The target is a bacterial UBC core domain-containing protein.

Target sequence: MTPEVEIAIAELKQVFAEHKIDVDPEDQGGAYVVVHDLGIGERYTPSQTWVGFTINFQYPRSDVYPHFIDPDIHRFDGAGFGQGISGPINWHNRNAIQISRRSNHWNPTHDTAAIKLLKVLEWIRKQ

Starting nanobody, numbered sequentially along the chain: EVQLVESGGGLVQAGGSLRLSCVASGITVSNKILAWYRQPPGNERDWVATILRTGGGYADSVKGRFTVSRDNAKNTLYLQMNSLEPEDTATYYCWDFNSEIWGQGTLVTVSS

Predicted complex (target, then binder):
């Protein structure tokens, strides 16, 4: 992993300290990351999911996008997902639903993989 | 034992400003990842802002209006809230991701 990707992983471990985090280095210096048992709110069943994403070797110059969740997640009321959620798809040997939340104004000096995951979780909870 | 004590809330008119304080004990705020959350009446807690060792992030609903900062000498996290809207009415909590402890919160009411 590049030094910048290592910093991102260390930060994720601090922000999500009570969660299991799987890290699998990517050949060019990025990483595949899965953060387990994240709460997505009571609009969903199950109300928790793993969240997976790739941190590109060009990080922090590149956005962290997209994210992936457990394909068994459904809205509690039986409604379909809104825009920006698609699938099923295969990501890093996992069956998943893709969450497509590209940053409009990614700032390499302030935006991090951990902050991005917090933004994505906020978005999911409000759908 | 980690304790986070929020203060500075109150009643304010739309367009106004408030500064919230979160005084920490049992941790130092320097180089910590700390956050502000808010709970609107009758709703779940929403993420507001996180301060990192360098930089930070904001929820889209507050970006450009709210600023998080820390004062290491006072062991205090701040949330400067400008251009307040009625939708900002909530109980505001500071949060340490590592200890997972909430304080009592501080109520902000924004009237139109």
């Amino acid at each position: 992993m590049t030094p910048e990707v290592e910093i991102a992983i260390a930060e994720l471990k601090q922000v999500f300290a009570e969660h299991k985090i799987d890290v699998d280095p990517e050949d060019q210096g990025g990483a595949y990351v899965v953060v387990h048992d994240l709460g997505i709110g009571e609009r969903y069943t199950p109300s928790q999911t793993w969240v997976g994403f790739t941190i590109n070797f060009q990080y922090p110059r590149s956005d962290v996008y997209p994210h992936f969740i457990d394909p068994d997640i459904h809205r509690f009321d039986g409604a379909g997902f809104g825009q920006g959620i698609s699938g099923p798809i295969n990501w890093h040997n996992r069956n998943a639903i893709q969450i497509s939340r590209r940053s409009n104004h990614w700032n390499p000096t302030h935006d991090t993989a951990a902050i991005k995951l917090l933004k994505v979780l906020e978005w999911i909870r409000k759908q | 034992e980690v304790q986070l004590v929020e203060s500075g809330g109150g009643l304010v008119q739309a367009g106004g400003s408030l500064r919230l304080s979160c005084v920490a004990s049992g941790i130092t705020v320097s180089n910590k990842i700390l956050a502000w959350y808010r709970q609107p009446p009758g709703n779940e807690r929403d993420w507001v802002a996180t301060i990192l060792r360098t930089g930070g992030g904001y929820a889209d609903s507050v970006k450009g209006r709210f600023t998080v900062s820390r004062d290491n000498a006072k062991n205090t996290l701040y949330l400067q809230m400008n251009s307040l809207e009625p939708e900002d009415t909530a109980t505001y909590y500071c949060w340490d991701f590592n200890s997972e402890i909430w304080g009592q919160g501080t109520l902000v009411t924004v009237s139109s």

Every structure here is predicted, and each outcome comes from comparing computed interfaces, with nothing measured.

## Mutant 1: positions 54 and 97

What happens when the starting binder takes T54→R in CDR2 and F97→Y in CDR3?

Computed binding goes up sharply. T54 has no stable contact, whereas the longer arginine just reaches the target's T109. Tyrosine keeps an aromatic ring against the target's V15 and adds a hydroxyl. These modest differences do not explain so large a gain, and neither change can be credited alone. This mutant becomes the parent sequence, on which further changes are made.

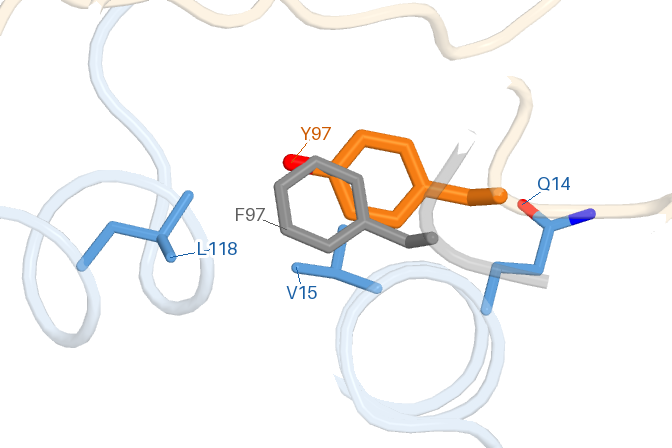
F97→Y is shown near target Q14, V15 and L118, with the old side chain gray, the new one orange and target residues blue. The close-ups each come from a single predicted structure, whose polar contacts are dashed; some don't hold up in repeat predictions, and the text doesn't count them.

## Mutant 2: positions 52 and 56

How does the binder respond to L52→I and G56→S, both in CDR2?

It is far inferior by the score. In the parent sequence, L52 rests against the target's E11, T112 and I115, and G56 makes a backbone-to-backbone hydrogen bond with target H110. The mutant cannot be placed reliably, so its contacts are unknown. Isoleucine branches nearer the backbone and may fit poorly, but its effect is not isolated.

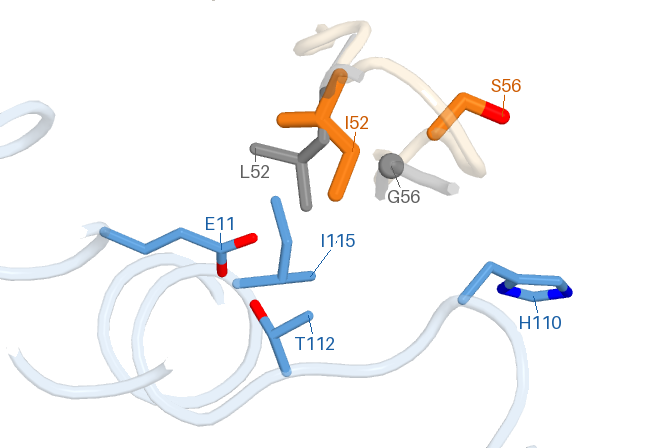
L52→I and G56→S are overlaid on the parent's pose beside target E11, H110, T112 and I115.

## Mutant 3: positions 52 and 57

What about pairing L52→F with G57→S?

Computed binding goes down steeply, and no dependable pose emerges. Both original residues meet the target's I115, L52 closely and G57 only lightly. Enlarging them together may crowd that helix.

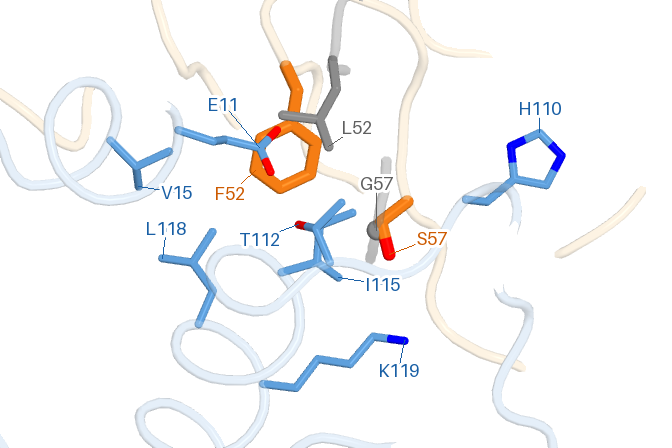
L52→F and G57→S appear with target residues including E11, T112 and I115.

## Mutant 4: positions 54 and 55

What comes of R54→Q together with G55→Y?

The mutant is much inferior by the score. In the parent sequence, R54 and G55 skim a target loop at T109 and H110, respectively. The changes remove a positive charge and replace flexible glycine with a large ring. Either could matter, and the mutant's placement is too uncertain to tell.

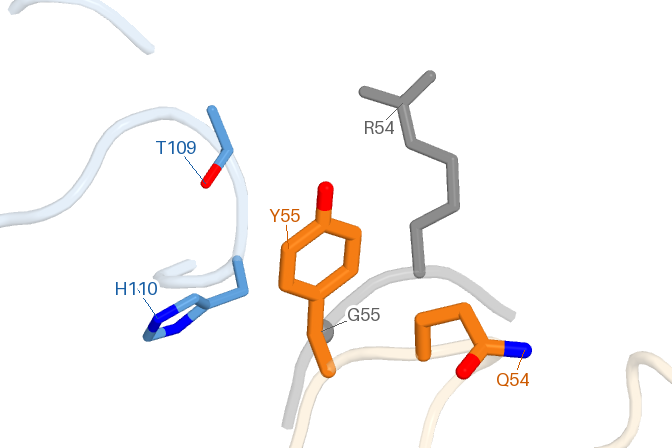
R54→Q and G55→Y are superimposed on the parent's pose near target T109 and H110.

## Mutant 5: positions 52 and 55

How does L52→F fare alongside G55→D?

Computed binding goes down a long way, leaving no trustworthy model of the complex. Phenylalanine may disturb leucine's fit against target E11, T112 and I115, while aspartate adds charge and restricts the backbone beside target H110.

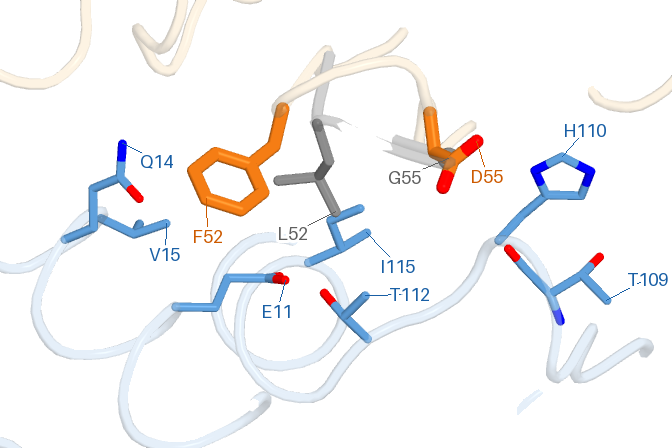
L52→F and G55→D are drawn with target residues including E11, H110 and I115.

## Mutant 6: positions 33 and 54

What if CDR1 takes I33→V while R54→T restores the starting threonine?

The result is inferior by the score. I33 lies against the target's Q14 and V15, but valine, one carbon smaller, keeps only Q14. T54 brushes target T109 and H110, and the binder's T50 gains contact with target L118. Other residues at position 33 can give up V15 without a clear penalty, so losing arginine may contribute, though this pair cannot establish that.

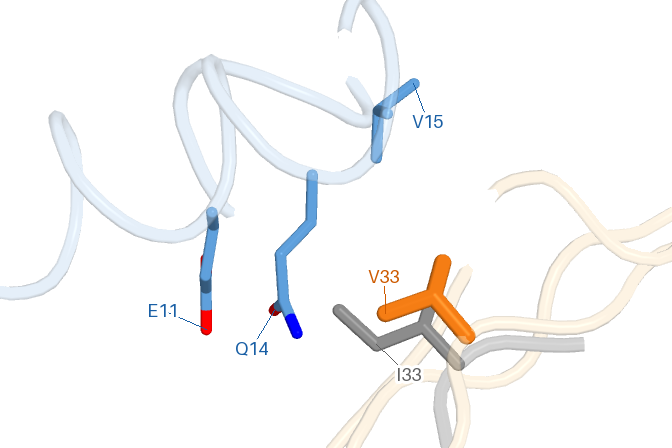
I33→V is shown beside target E11, Q14 and V15.

## Mutant 7: position 55

What does G55→R do alone?

Computed binding goes down markedly. Glycine only grazes the target's H110, whereas arginine lies against both T109 and H110, so added contact does not guarantee a better design. A plausible reading is that CDR2 needs glycine's small size or backbone freedom here.

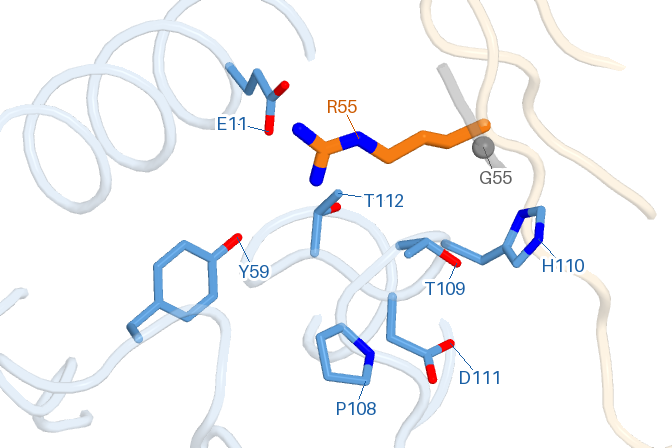
G55→R appears with target residues including P108, T109 and H110.

## Mutant 8: positions 52 and 100

How do L52→F and the CDR3 change E100→S work together?

They are inferior to the parent sequence by the score. F52 keeps target E11 and I115 but exchanges T112 for A114. Serine removes a negative charge beside the target's E18, yet also gives up most of the contact with it. A salt bridge between binder E44 and target R125 disappears too, leaving several possible causes.

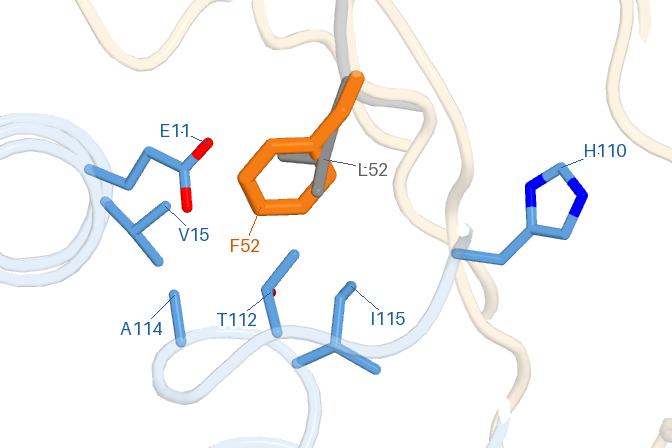
L52→F is drawn among target residues including E11, T112, A114 and I115.

## Mutant 9: positions 56 and 97

What follows from G56→K combined with Y97→Q?

Computed binding goes down heavily, and the binder finds no convincing position. Lysine puts a long, charged chain where the backbone bonds to target H110. Glutamine removes the ring that covers the target's nonpolar V15. Either might unsettle the interface.

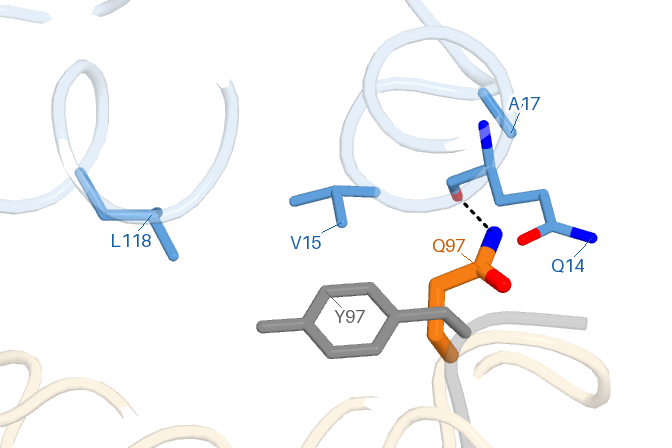
Y97→Q is shown with target Q14, V15, A17 and L118.

## Mutant 10: position 52

What is the effect of L52→F with no accompanying change?

It is inferior by the score. The ring still meets target E11 and I115, but touches V15 in place of T112. This time the loss belongs to phenylalanine itself. Both side chains are hydrophobic, which suggests that the site prefers leucine's size and shape.

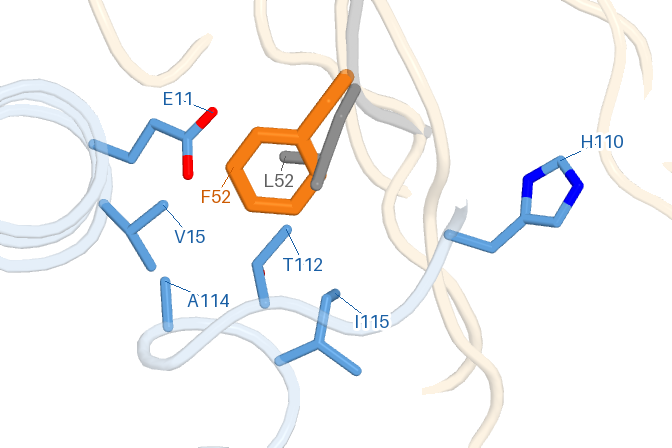
L52→F appears near target residues including E11, V15, T112 and I115.

## Mutant 11: positions 56 and 58

Where do the CDR2 changes G56→S and Y58→V lead?

Computed binding goes up, and both join the parent sequence. Serine preserves the backbone hydrogen bond to target H110, and valine, like tyrosine, only brushes target K119.

The differences lie elsewhere. Binder T50 now meets target L118, binder D60 forms a salt bridge with target R101, and binder S61 hydrogen-bonds to target E122. The binder's K63 also no longer sits near the similarly charged target K119. The binder may be settling differently, though neither change can claim that alone. Serine is evidently acceptable at 56 in this setting, which casts suspicion on L52→I in mutant 2.

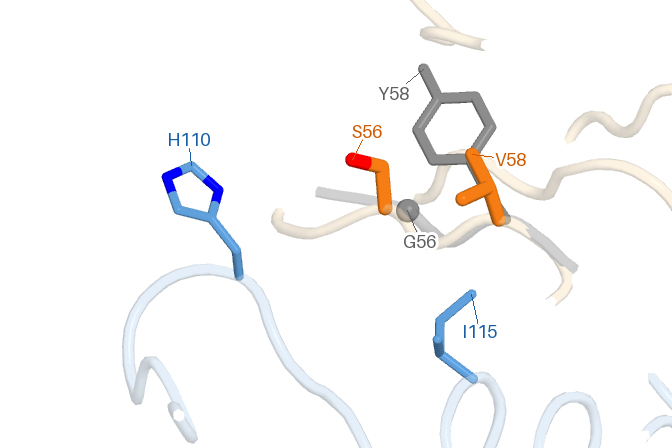
G56→S and Y58→V are shown with target H110 and I115.

## Mutant 12: positions 55 and 100

How does the new parent sequence take G55→Y with E100→D?

The mutant is far inferior by the score and has no reliable pose. G55 lightly touches target T109 and H110, while E100 just reaches target A17. Aspartate shortens the side chain but keeps its charge. Given mutant 7, replacing glycine is the likelier cause.

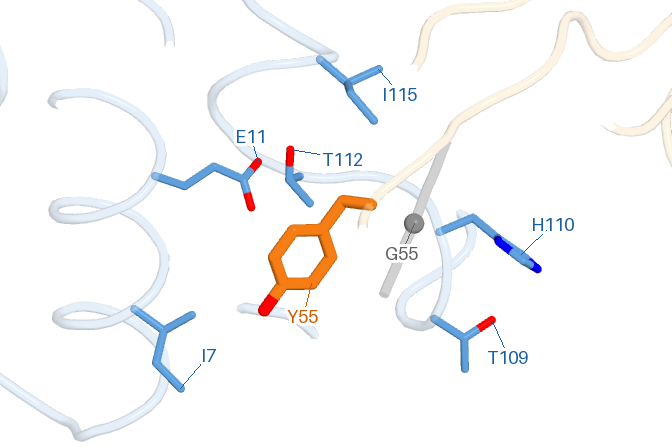
G55→Y is drawn with target residues including T109, H110 and T112.

## Mutant 13: positions 56 and 57

What do two adjacent arginines, S56→R and G57→R, bring?

Computed binding goes down greatly, and the arrangement of the complex becomes uncertain. S56 bonds through its backbone to target H110, and G57 skims target I115 and K119. Two bulky, positive side chains may prevent that close approach or be repelled by K119.

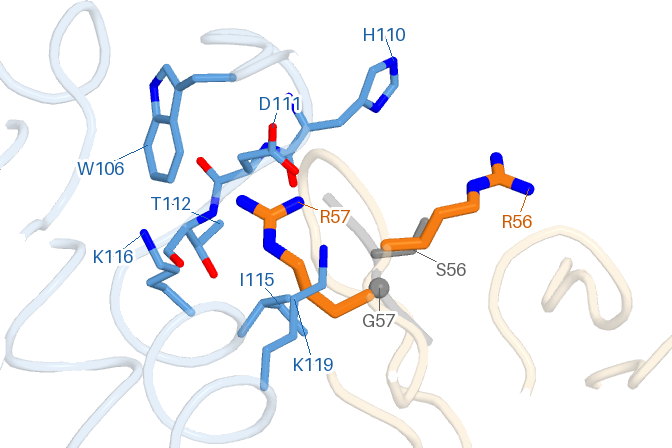
S56→R and G57→R are overlaid on the parent's pose near target residues including H110, I115, K116 and K119.

## Mutant 14: position 33

Does I33→H make a difference?

The score is about level, so the parent sequence stays. Isoleucine contacts target E11, Q14 and V15, while histidine retains only Q14. Binder L52 gains target T112, and binder T50 loses target I115. Position 33 seems more forgiving than its contacts suggest.

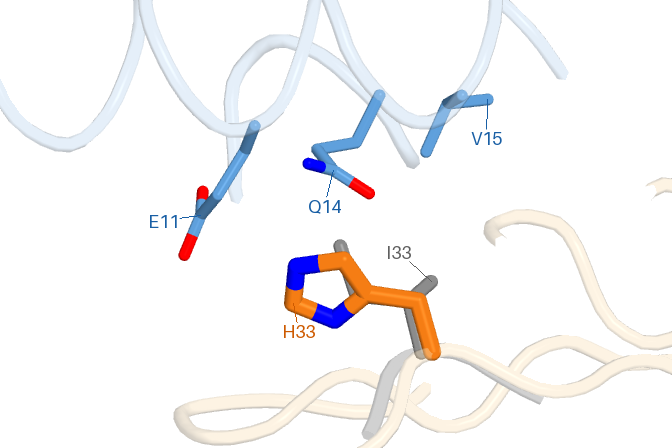
I33→H appears beside target E11, Q14 and V15.

## Mutant 15: positions 55 and 97

What results from G55→S plus Y97→E?

The pair is greatly inferior by the score. Serine sits against target H110. Glutamate keeps contact with target V15 and hydrogen-bonds to the backbone of target A17, but brings negative charge near target E18. Binder E44 also gains packing and a hydrogen bond with target E42. Charge repulsion, the missing ring or lost glycine flexibility may outweigh these additions.

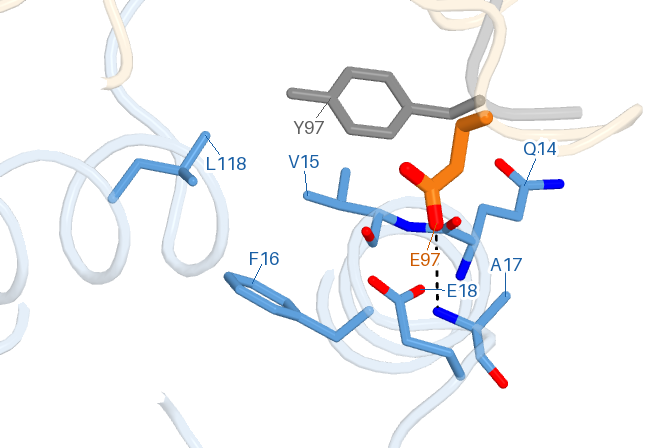
Y97→E is shown with target residues including V15, A17 and E18.

## Mutant 16: position 33

How does I33→L, a swap between isomers, compare?

Computed binding is essentially unchanged, and isoleucine is retained. Of target E11, Q14 and V15, leucine keeps only Q14. As with histidine, binder L52 gains target T112 and binder T50 loses target I115. The salt bridge from binder D46 to target K126 also goes, suggesting that it is dispensable here.

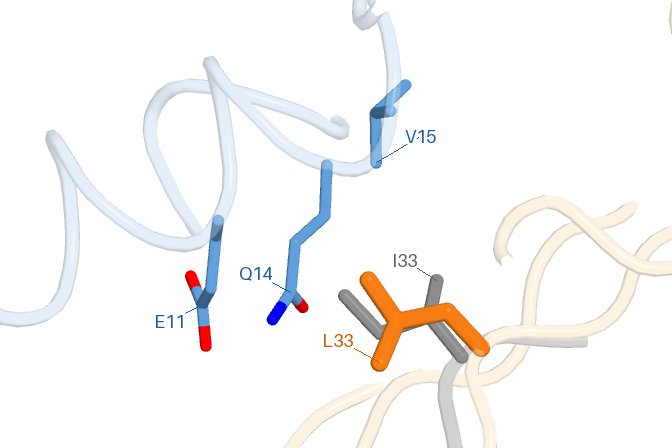
I33→L is drawn next to target E11, Q14 and V15.

## Mutant 17: positions 55 and 97

What happens with G55→H and Y97→M?

Computed binding goes down substantially, with no credible pose to inspect. Histidine adds a ring beside target T109 and H110, while methionine removes one from against target V15. The result fits a need for glycine at 55, although methionine may contribute.

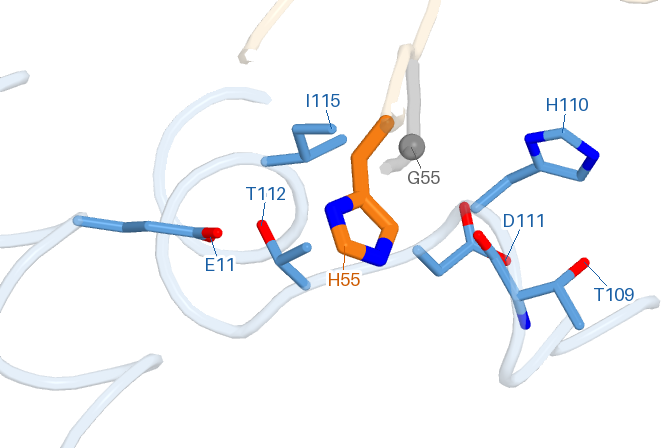
G55→H appears among target residues including T109, H110 and D111.

## Mutant 18: position 100

What does exchanging an acid for its amide, E100→Q, do?

The mutant is superior by the score and becomes the parent sequence. Glutamate only grazes target A17, whereas glutamine settles against target E18. The side chains are similar in size, so removing the negative charge probably lets this part of CDR3 approach the acidic residue without repulsion.

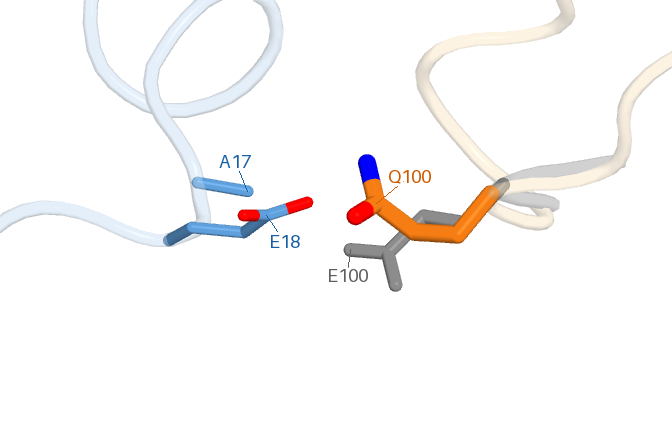
E100→Q is shown beside target A17 and E18.

## Mutant 19: position 33

With Q100 in place, how does I33→H behave?

Computed binding holds roughly steady, and the change is not kept. Histidine rests against target Q14 and hydrogen-bonds to it, but loses target E11 and V15. Binder L52 gains target T112, while binder R54 loses a hydrogen bond to the backbone of target P108. The gains and losses may offset one another.

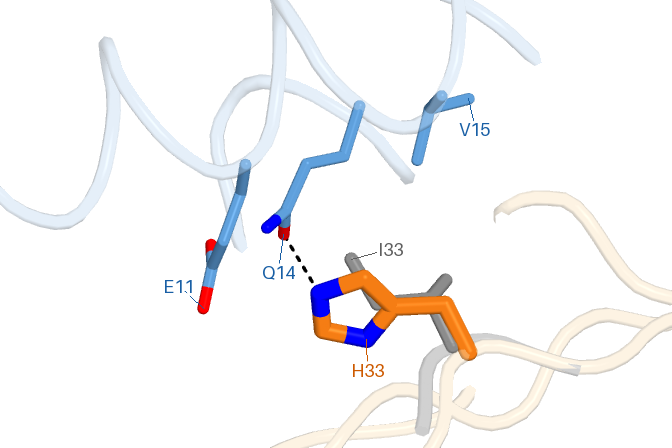
I33→H is drawn with target E11, Q14 and V15.

## What the predictions favor

The best design is mutant 18, far superior to the start by the score. It carries T54→R, G56→S, Y58→V, F97→Y and E100→Q.

Final sequence: EVQLVESGGGLVQAGGSLRLSCVASGITVSNKILAWYRQPPGNERDWVATILRRGSGVADSVKGRFTVSRDNAKNTLYLQMNSLEPEDTATYYCWDYNSQIWGQGTLVTVSS

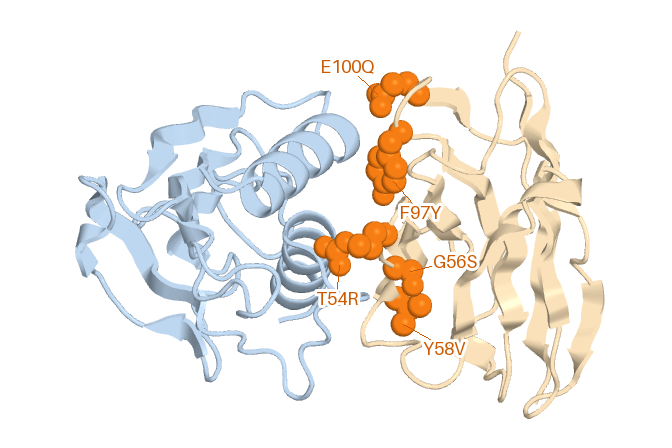
The final complex has the target in pale blue and the binder in pale orange, with side chains that differ from the start as orange spheres.

The predictions favor hydrophobic packing on the target's helices: binder W47 and T50 against L118, L52 against E11 and I115, and Y97 against V15. Leucine is preferred to phenylalanine at 52. An aromatic ring looks suitable at 97, although its nonaromatic replacements all come with other changes. At 33, facing target Q14, isoleucine, leucine and histidine fare similarly.

Along the target loop from P108 to H110, the favored binder has arginine at 54, glycine at 55 and a small residue at 56 that preserves the backbone hydrogen bond. The benefit of R54 is seen together with Y97, and that of S56 with V58. Polar framework contacts complete the interface, linking binder D60 to target R101 and binder S61 to target E122 and K126. Beside target E18, neutral glutamine is favored at 100.

The predictions argue against replacing G55, putting long, positive side chains at 56 and 57, or bringing negative charge toward the target's E18.